# Designing a Minibinder Against a Paraburkholderia Phasin

The starting design was a three-helix minibinder of 76 residues, set against a largely helical surface of a phasin protein from Paraburkholderia.

Target sequence: MKDIPQNVPLASVSMLSMGTRLMQLGLDEFQSALGLQIKCIDRDRVAVQRACHALLEARAYDPAAFLQTWQTLVRDYFAASAALCEQSQDLATRSQAAFGALLREAALDFEKACTQVQARAQAAYPAGAVPQAADWMTYLGQFVGGRPDGEAMPQSRSVPASA

Starting binder: MSRRERREQAEQAREILEEILEELAEEFPDDPELIERAEEFAEEIVEEIERRGPDGSPFEELIELPAVLIKAARKR

Folding the sequences together gives this model.
């Protein structure tokens, strides 16, 4: 059965809309990641600039001022690194949440489309000659724990894939 | 970066810092409190590297900065 025609345009519009939303989200997250990379470069540039400034002002240092300068430069670099690490972890967490939410929505939209295809096929072919949407839900369930491709089992009922 | 890699980086930094501390002791032999404070700070650096790892290209240069500063001060 290669034609599921009557819900294909609706499913295609939903998938195209979801694909556009996924692409937009991916581009936004990529732009944010580039922003973090730029901040890392700026951190390094500032550290080098401050080190160069300290070298140009290395006059009449007493030992305590010398140690203080070293500690300040290193601690400020670590503080900037810690802040960027936290921002990177926050971005990763937000990205995973945002993509997870869109993927769950896409899965629900796909399930709805399959159910609509089954309903329209049953209306057009009342003798039950058309595969049911439950067969596709069983196939998809393999990716969460179900078996695809019908076993040669004599079952024609629509069985909910949900437990 | 794995925990093993961070420990390896921390040990490399420790070796560099031991050389820096020896140079500080040679430059400021009359100030043992400076050396003690520098040793405590060197341990702070090693612990931070074990926690987060070195994060950028200038990090090694920042650790070696005391040797460069001593050379700059001597030219003055």
């Amino acid at each position: 059965m290669k034609d599921i025609p009557q819900n294909v345009p609706l499913a295609s519009v939903s998938m195209l809309s979801m694909g556009t939303r996924l692409m937009q989200l991916g581009l936004d997250e990529f732009q944010s990641a580039l922003g973090l990379q730029i901040k890392c470069i700026d951190r390094d540039r500032v550290a080098v600039q401050r080190a160069c400034h300290a070298l140009l002002e290395a006059r009449a240092y007493d030992p305590a001022a010398f140690l203080q300068t070293w500690q300040t430069l290193v601690r400020d670099y670590f503080a900037a690194s810690a802040a960027l690490c936290e921002q990177s972890q926050d971005l990763a967490t937000r990205s995973q949440a945002a993509f997870g939410a869109l993927l769950r929505e896409a899965a629900l939209d796909f399930e709805k489309a399959c159910t609509q295809v089954q309903a329209r096929a049953q209306a057009a072919y009342p003798a039950g000659a058309v595969p049911q949407a439950a067969d596709w839900m069983t196939y998809l369930g393999q990716f969460v724990g179900g078996r695809p491709d019908g076993e040669a089992m004599p079952q024609s009922r629509s069985v909910p894939a949900s437990a | 970066m794995s925990r093993r890699e961070r420990r390896e980086q921390a040990e490399q930094a420790r070796e560099i810092l031991e050389e820096i501390l020896e140079e500080l002791a040679e430059e400021f032999p009359d100030d043992p409190e400076l050396i003690e404070r520098a040793e405590e700070f060197a341990e702070e650096i090693v612990e931070e590297i074990e926690r987060r790892g070195p994060d950028g290209s200038p990090f090694e240069e920042l650790i070696e900065l005391p040797a460069v500063l001593i050379k700059a001060a001597r030219k003055r």

The binder's second helix laid Leu34, Phe41 and Ile45 along the target helix running from Pro63 to Phe78. Its third helix brought Leu62, Leu65, Pro66 and Leu69 against a surface that included the target's Ala51, Leu55, Phe66, Trp70 and Tyr77. Two salt bridges joined binder Glu44 to target Arg75 and binder Asp55 to target Arg43.

None of these binders was made or tested, so every structure and binding effect here is a computed prediction. Each round applied one or two swaps to the template, the best binder up to that point, and was judged against it.

## 1. F28I + L62V

The binder's Phe28, in a loop, rested on target Pro63. Leu62, in the third helix, lay against target Tyr77 and made a backbone hydrogen bond to Trp70. The pair was predicted to be very damaging and was dropped. No reliable pose emerged. Both replacements are smaller and branch near the backbone, so either may have left a gap.

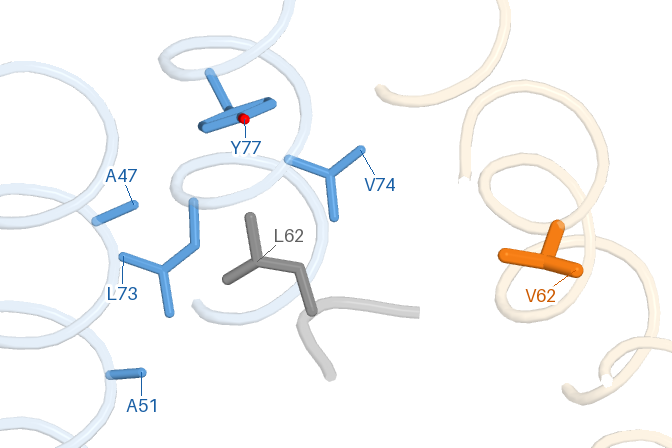
L62V overlaid on the template's pose near target Leu73, Val74 and Tyr77, with the old side chain gray, the new one orange and target residues blue. Here and below, any dashes link polar atoms that lie close in one sampled model; the text goes by what most predictions agree on, which may be fewer bonds.

## 2. A73V

Ala73, late in the binder's third helix, had no lasting contact with the target. Valine was predicted to be tolerated, with no gain, so the template stood. Val73 made no stable contact either, which probably explains the indifference, although binder Asp55 picked up a hydrogen bond to target Ser81.

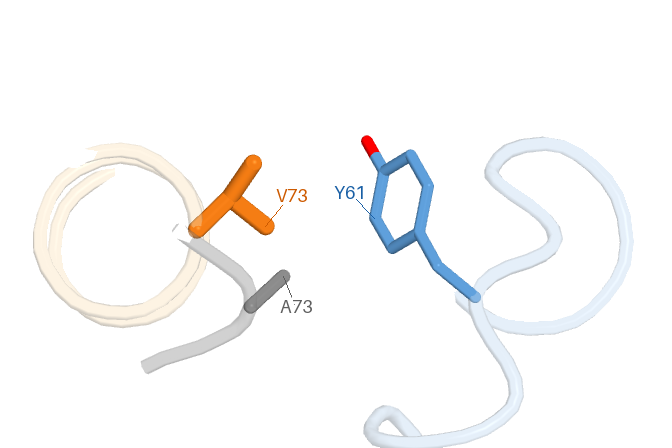
A73V near target Tyr61, with the old binder overlaid on the new pose.

## 3. A38F + P66I

Ala38, in the binder's second helix, only grazed target Leu67, while Pro66 in the third sat against target Phe66 and Trp70. Together the swaps were expected to hurt badly, and neither was kept. The complex could not be modelled with confidence. Isoleucine may have fitted the two aromatic rings less well than compact proline, but the swaps were not separated.

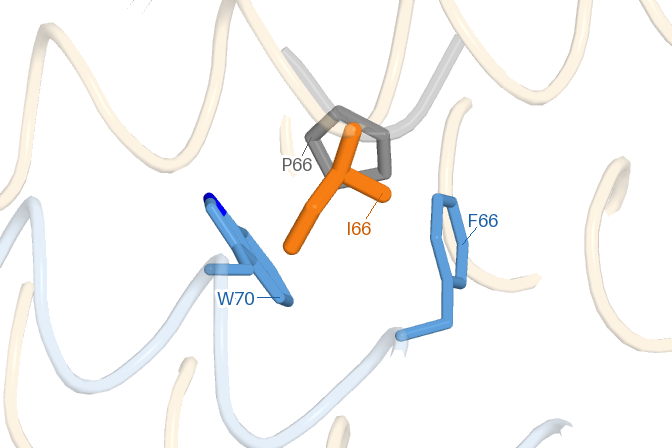
P66I overlaid on the template's pose beside target Phe66 and Trp70.

## 4. F28I + L69Y

The binder's Phe28 covered target Pro63, and Leu69, in the third helix, touched target Leu55, Ala58 and Phe66. This combination was predicted to diminish binding sharply and was discarded. It gave no trustworthy pose. F28I had now featured in two large losses, making it a suspect, though a tyrosine hydroxyl among nonpolar neighbors could also have been costly.

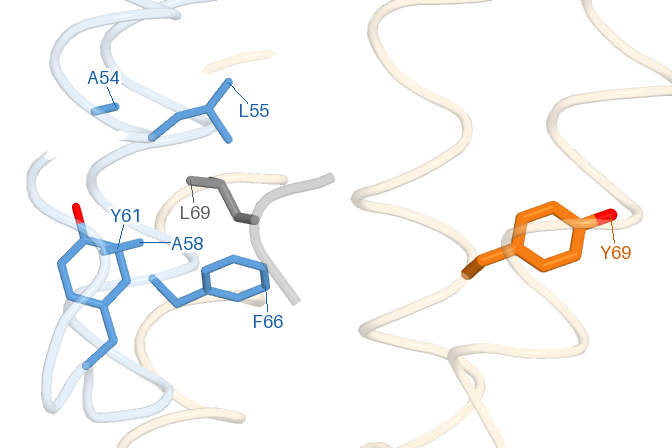
L69Y overlaid on the template's pose near target Leu55, Ala58 and Phe66.

## 5. R37E

Arg37, in the binder's second helix, leaned on target Leu67. Reversing its charge was expected to make little difference, and the template was unchanged. Glu37 kept that contact and added a hydrogen bond to target Gln71, while binder Gly56 lost its backbone hydrogen bond to target Tyr77. The packing presumably relied on the side chain's carbon stem, which both residues offer.

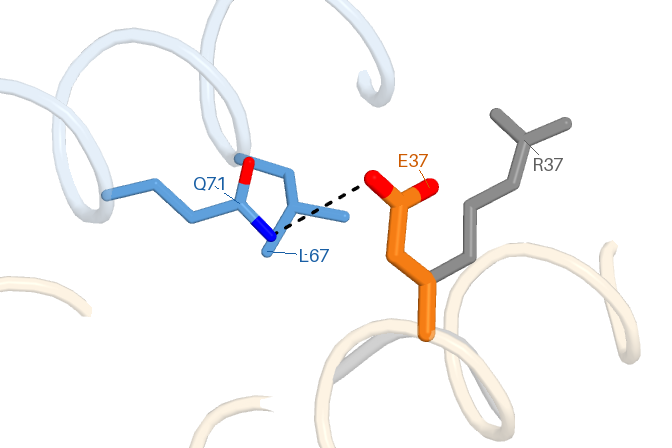
R37E beside target Leu67 and Gln71.

## 6. L17H + R76E

Leu17 reached from the binder's first helix to target Trp70, and the terminal Arg76 brushed target Ala58 and Arg59. The prediction for this pair was severe damage, so it was set aside. No dependable pose was found. Placing polar histidine at a greasy contact seems the likelier cause, though the charge reversal was not tested alone.

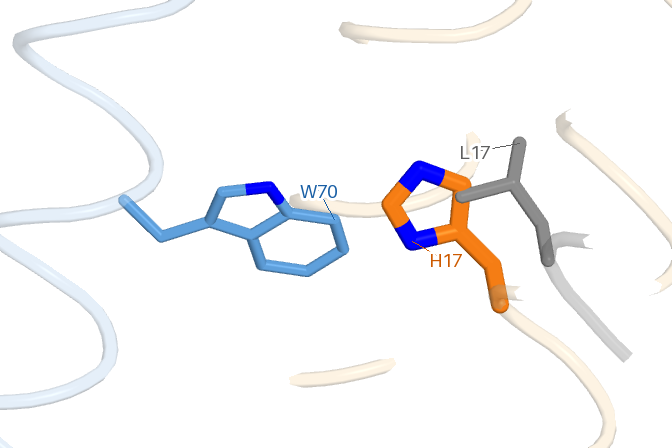
L17H overlaid on the template's pose next to target Trp70.

## 7. P66G

The ring of binder Pro66 nestled against target Phe66 and Trp70. Glycine was expected to hurt greatly and was not adopted. Its placement on the target was uncertain, but this single swap did isolate the position. Glycine removes both the ring's packing surface and its restraint on the backbone, and either loss could account for the result.

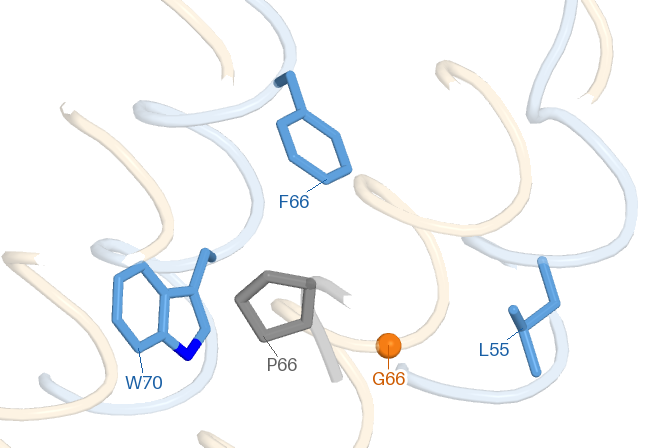
P66G overlaid on the template's pose near target Leu55, Phe66 and Trp70.

## 8. L62K + P66L

Binder Leu62 contacted target Tyr77 and, through a backbone hydrogen bond, Trp70. Binder Pro66 met target Phe66 and Trp70. Replacing both was predicted to diminish binding steeply, and the template stayed. There was no convincing pose to inspect. Lysine may have brought a charge into a nonpolar patch, and three different replacements for Pro66 had now accompanied large losses.

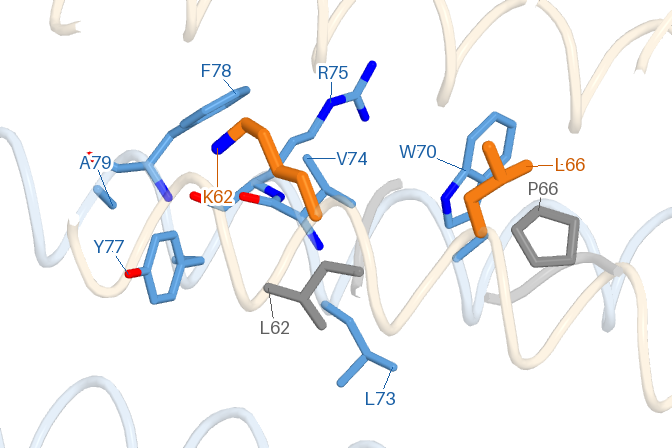
L62K + P66L overlaid on the template's pose near target Trp70, Val74 and Tyr77.

## 9. P54V

Pro54, in the loop between the binder's second and third helices, made no consistent target contact. Valine was predicted to be advantageous, and this variant became the template. Val54 made no consistent contact either, and binder Gly56 lost its backbone hydrogen bond to target Tyr77. The contacts did not explain the gain; perhaps the loop settled more easily without proline.

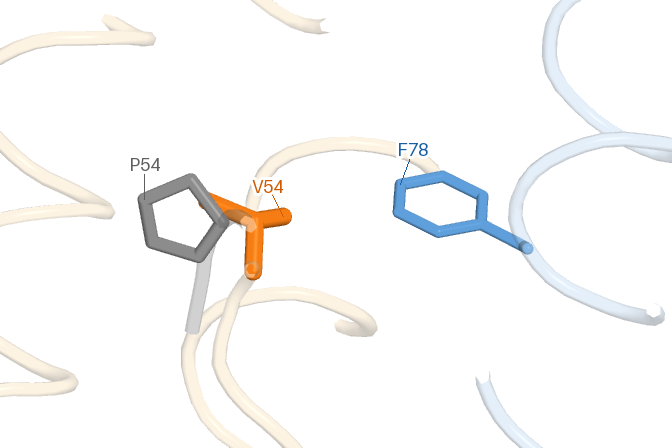
P54V with target Phe78.

## 10. L34Y + A38T

In the binder's second helix, Leu34 lay on target Pro63 and Leu67, and Ala38 skimmed Leu67. These swaps were expected to hurt and were not carried forward. Tyr34 kept Leu67 but traded Pro63 for Ala64, Thr38 reached target Trp70, and binder Leu62 gained target Ala47. The new contacts may not have repaid the cost of two hydroxyl groups on a nonpolar face.

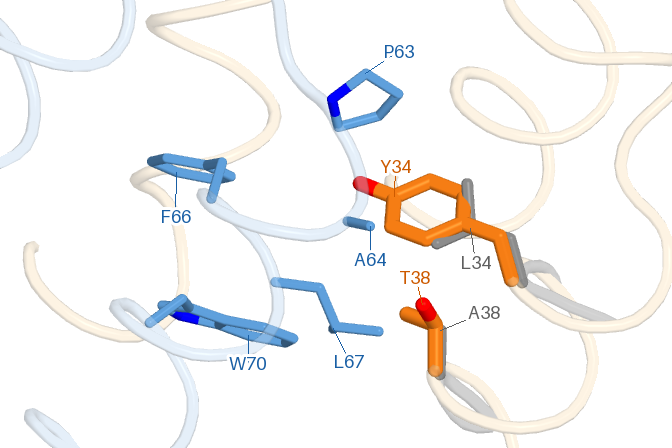
L34Y + A38T near target Pro63, Ala64, Leu67 and Trp70.

## 11. L34F

Binder Leu34 again started against target Pro63 and Leu67. Phenylalanine was predicted to be tolerated without improving on the template, which was retained. Phe34 held both contacts. An aromatic ring therefore seemed to fit, suggesting that the previous loss came from tyrosine's hydroxyl, from Thr38, or from their combination.

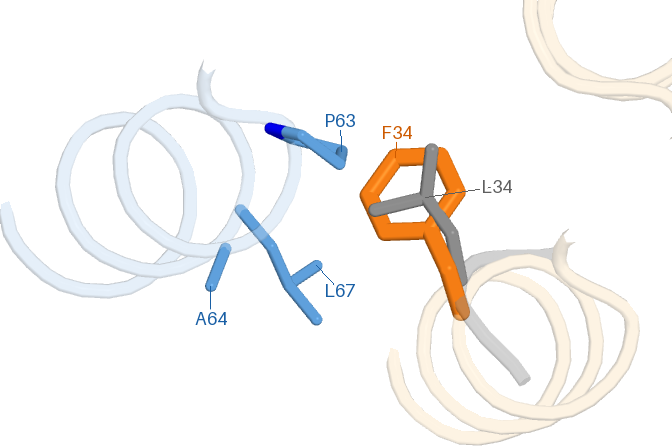
L34F beside target Pro63, Ala64 and Leu67.

## 12. F41W + S57F

Phe41, midway along the binder's second helix, touched target Trp70, Gln71, Val74 and Arg75. Ser57, at the start of the third, lightly met target Asp44 and Tyr77. Enlarging both was predicted to be highly damaging, and the variant was dropped. It produced no credible pose. Either new ring could have crowded the interface.

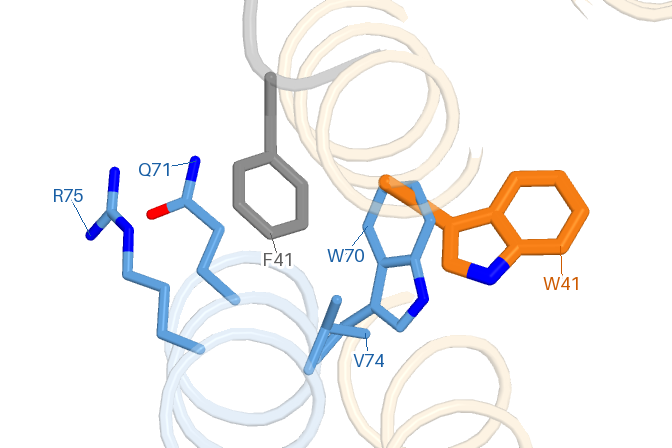
F41W overlaid on the template's pose near target Trp70, Gln71, Val74 and Arg75.

## 13. R52H + L69M

Arg52, at the end of the binder's second helix, rested on target Ala82, and Leu69 touched target Leu55, Ala58 and Phe66. Predicted binding stayed about level, so the template remained. His52 had no persistent contact, Met69 kept only Phe66, and binder Ala73 gained target Tyr61. The lost contacts may have been minor, or offset by the new one.

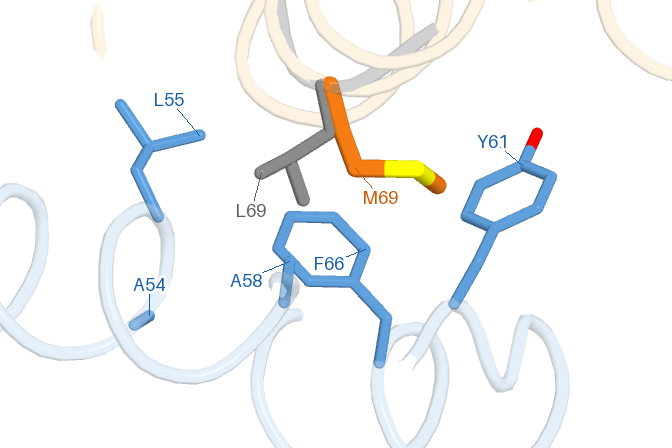
L69M near target Leu55, Ala58, Tyr61 and Phe66.

## 14. L34I + I45M

Along the binder's second helix, Leu34 contacted target Pro63 and Leu67, while Ile45 contacted target Val74 and Phe78. The two swaps were expected to hurt considerably and were rejected. Ile34 kept Pro63 but lost Leu67, and Met45 added target Trp70 to its existing partners. Such modest changes did not clearly explain so large a loss, though altered side-chain shape may have disturbed the fit.

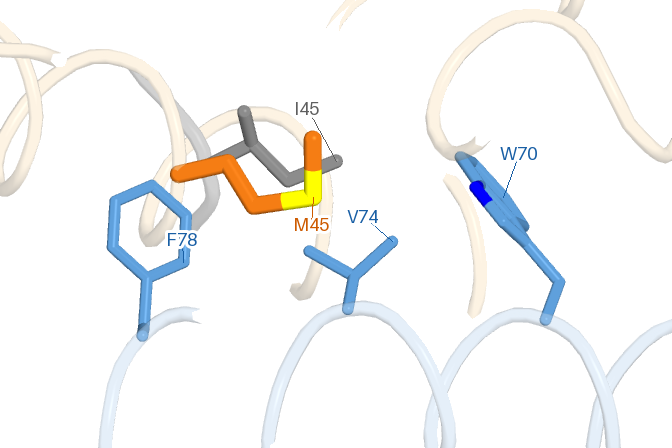
I45M beside target Trp70, Val74 and Phe78.

## 15. L34K + L65M

Binder Leu34 covered target Pro63 and Leu67, and Leu65, in the third helix, lay against target Ala51 and Leu55. A large drop in binding was predicted, leaving the template in place. The pose was unresolved. Charged lysine seemed a poor match for the nonpolar patch that had accepted phenylalanine, although Met65 may have contributed.

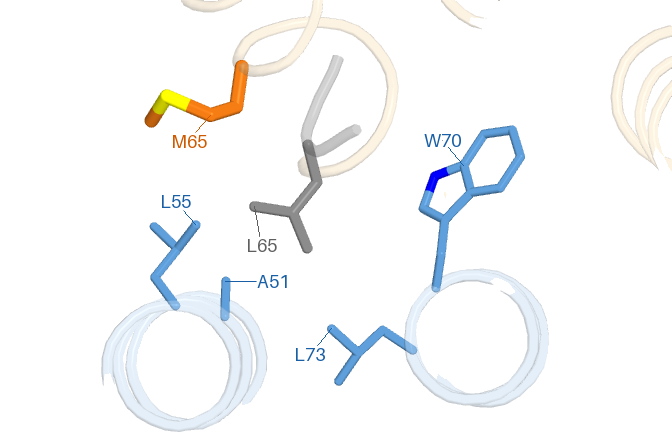
L65M overlaid on the template's pose near target Ala51, Leu55 and Trp70.

## 16. D55E + L62D

In this template, the binder's loop residue Asp55 only just reached target Arg43. Leu62 still had its contact with target Tyr77 and its backbone hydrogen bond to Trp70. This pair was predicted to be severely damaging and was not kept. No firm pose resulted. Burying aspartate's charge was the more plausible culprit, since D55E merely lengthened an existing acid.

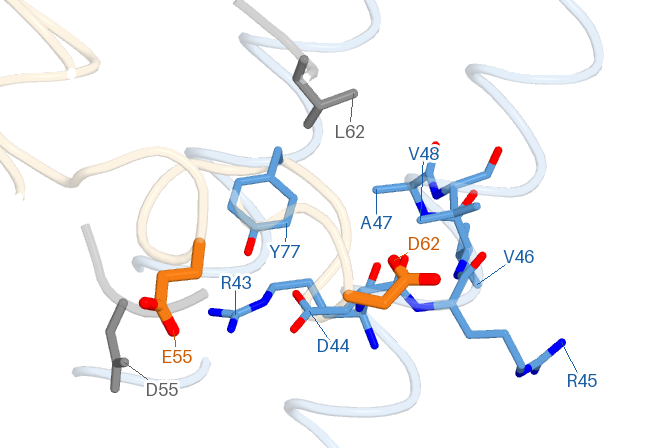
D55E + L62D overlaid on the template's pose near target Arg43, Asp44, Ala47 and Tyr77.

## 17. E48D

Glu48, in the binder's second helix, lay against target Phe78. Shortening it by one carbon was expected to hurt badly, so glutamate stayed. The variant could not be placed reliably. Since the charge was unchanged, the likely causes were reduced reach toward the ring and aspartate's weaker tendency to form helices.

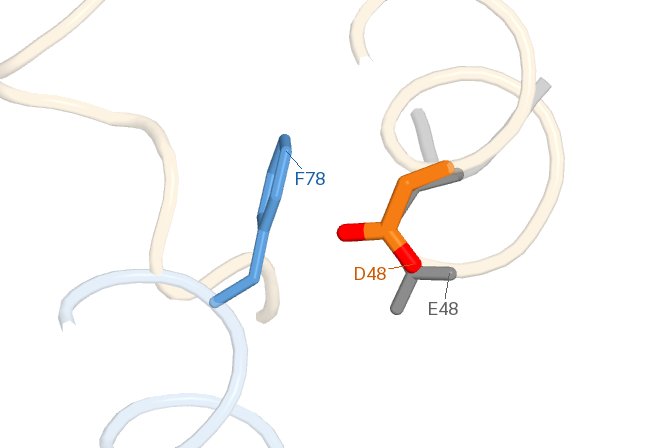
E48D overlaid on the template's pose next to target Phe78.

## 18. P58G + L69F

Pro58, early in the binder's third helix, touched target Asp44, Val48 and Tyr77. Leu69 touched target Leu55, Ala58 and Phe66. The pair was predicted to boost binding, and both swaps entered the template.

Gly58 only brushed target Asp44, Ala47 and Tyr77. Phe69 gave up Leu55 but spread across target Ala58, Arg59, Ala60, Pro63 and Phe66. Elsewhere, binder Leu34 gained target Ala64, binder Ala38 settled on target Leu67, and binder Ser57 formed a backbone hydrogen bond to target Asp44. The ring may have covered the target's loop better while glycine let the helix reseat, but neither swap could be credited alone.

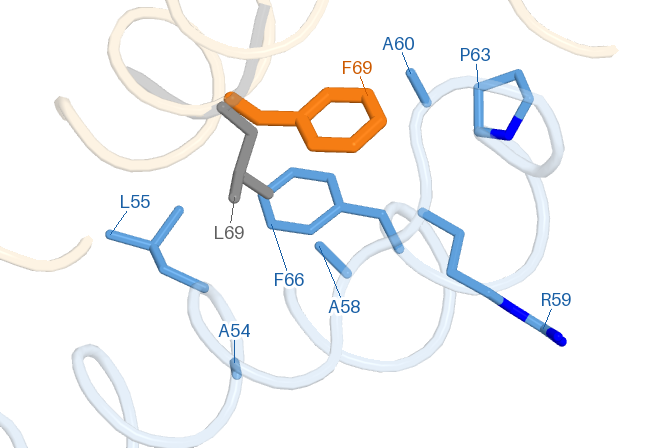
L69F near target Ala58, Arg59, Ala60, Pro63 and Phe66.

## 19. A38F + A73L

Binder Ala38 now rested on target Leu67, and binder Ala73 grazed target Ala60. The larger residues were predicted to be tolerated, with no net benefit, and the template was kept. Phe38 touched Leu67 and Trp70, and Leu73 packed against Ala60. However, binder Arg37 lost Leu67, and Phe69 lost Arg59 and Ala60, so gains and losses may have cancelled. Tolerance of Phe38 also pointed toward P66I as the problem in round 3, albeit on a different template.

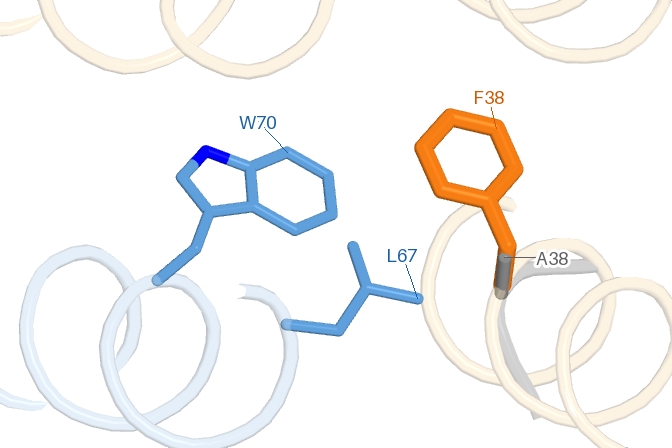
A38F beside target Leu67 and Trp70.

## What this target wants from a binder

The best design came from round 18 and carried P54V, P58G and L69F. It was predicted to bind far better than the starting design, with a confidently modelled interface.

Final binder: MSRRERREQAEQAREILEEILEELAEEFPDDPELIERAEEFAEEIVEEIERRGVDGSGFEELIELPAVFIKAARKR

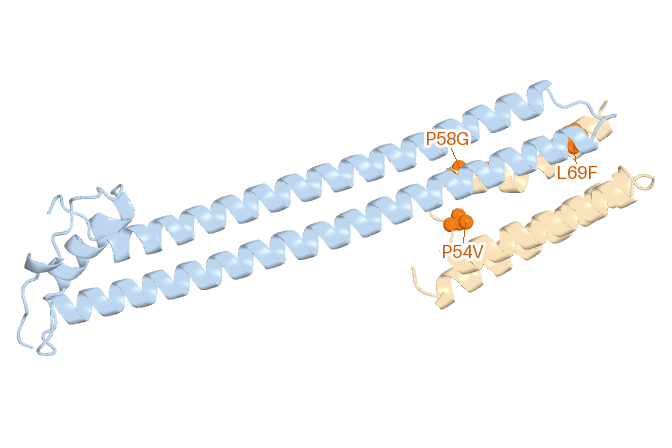
The whole final complex, with the target pale blue, the binder pale orange and side chains that differ from the start as orange spheres.

The predictions favored a mainly nonpolar face around the target's Trp70, supplied by binder Leu17, Phe41, Ile45, Leu62, Leu65 and Pro66. Binder Phe59 covered target Tyr77 and Phe78, and Phe28 covered target Pro63. Position 34 accepted leucine or phenylalanine, and the best design reached the target's 58–60 loop with phenylalanine at 69. At the edges, salt bridges joined binder Glu44 to target Arg75 and binder Asp55 to target Arg43, though their value was not isolated.

Single swaps gave the firmest guidance on the binder: the predictions favored proline at 66, glutamate over aspartate at 48, and valine over proline at 54. Glycine at 58 was favorable in combination with Phe69, while positions 37 and 73 allowed some variation.

Paired swaps gave more tentative warnings. They argued against polar or charged side chains at binder positions 17, 34 and 62, smaller branched residues at 28 and 62, and added bulk at 41 and 57 together. Extra contacts alone were not enough, and the predictions favored preserving the close nonpolar fit at the center.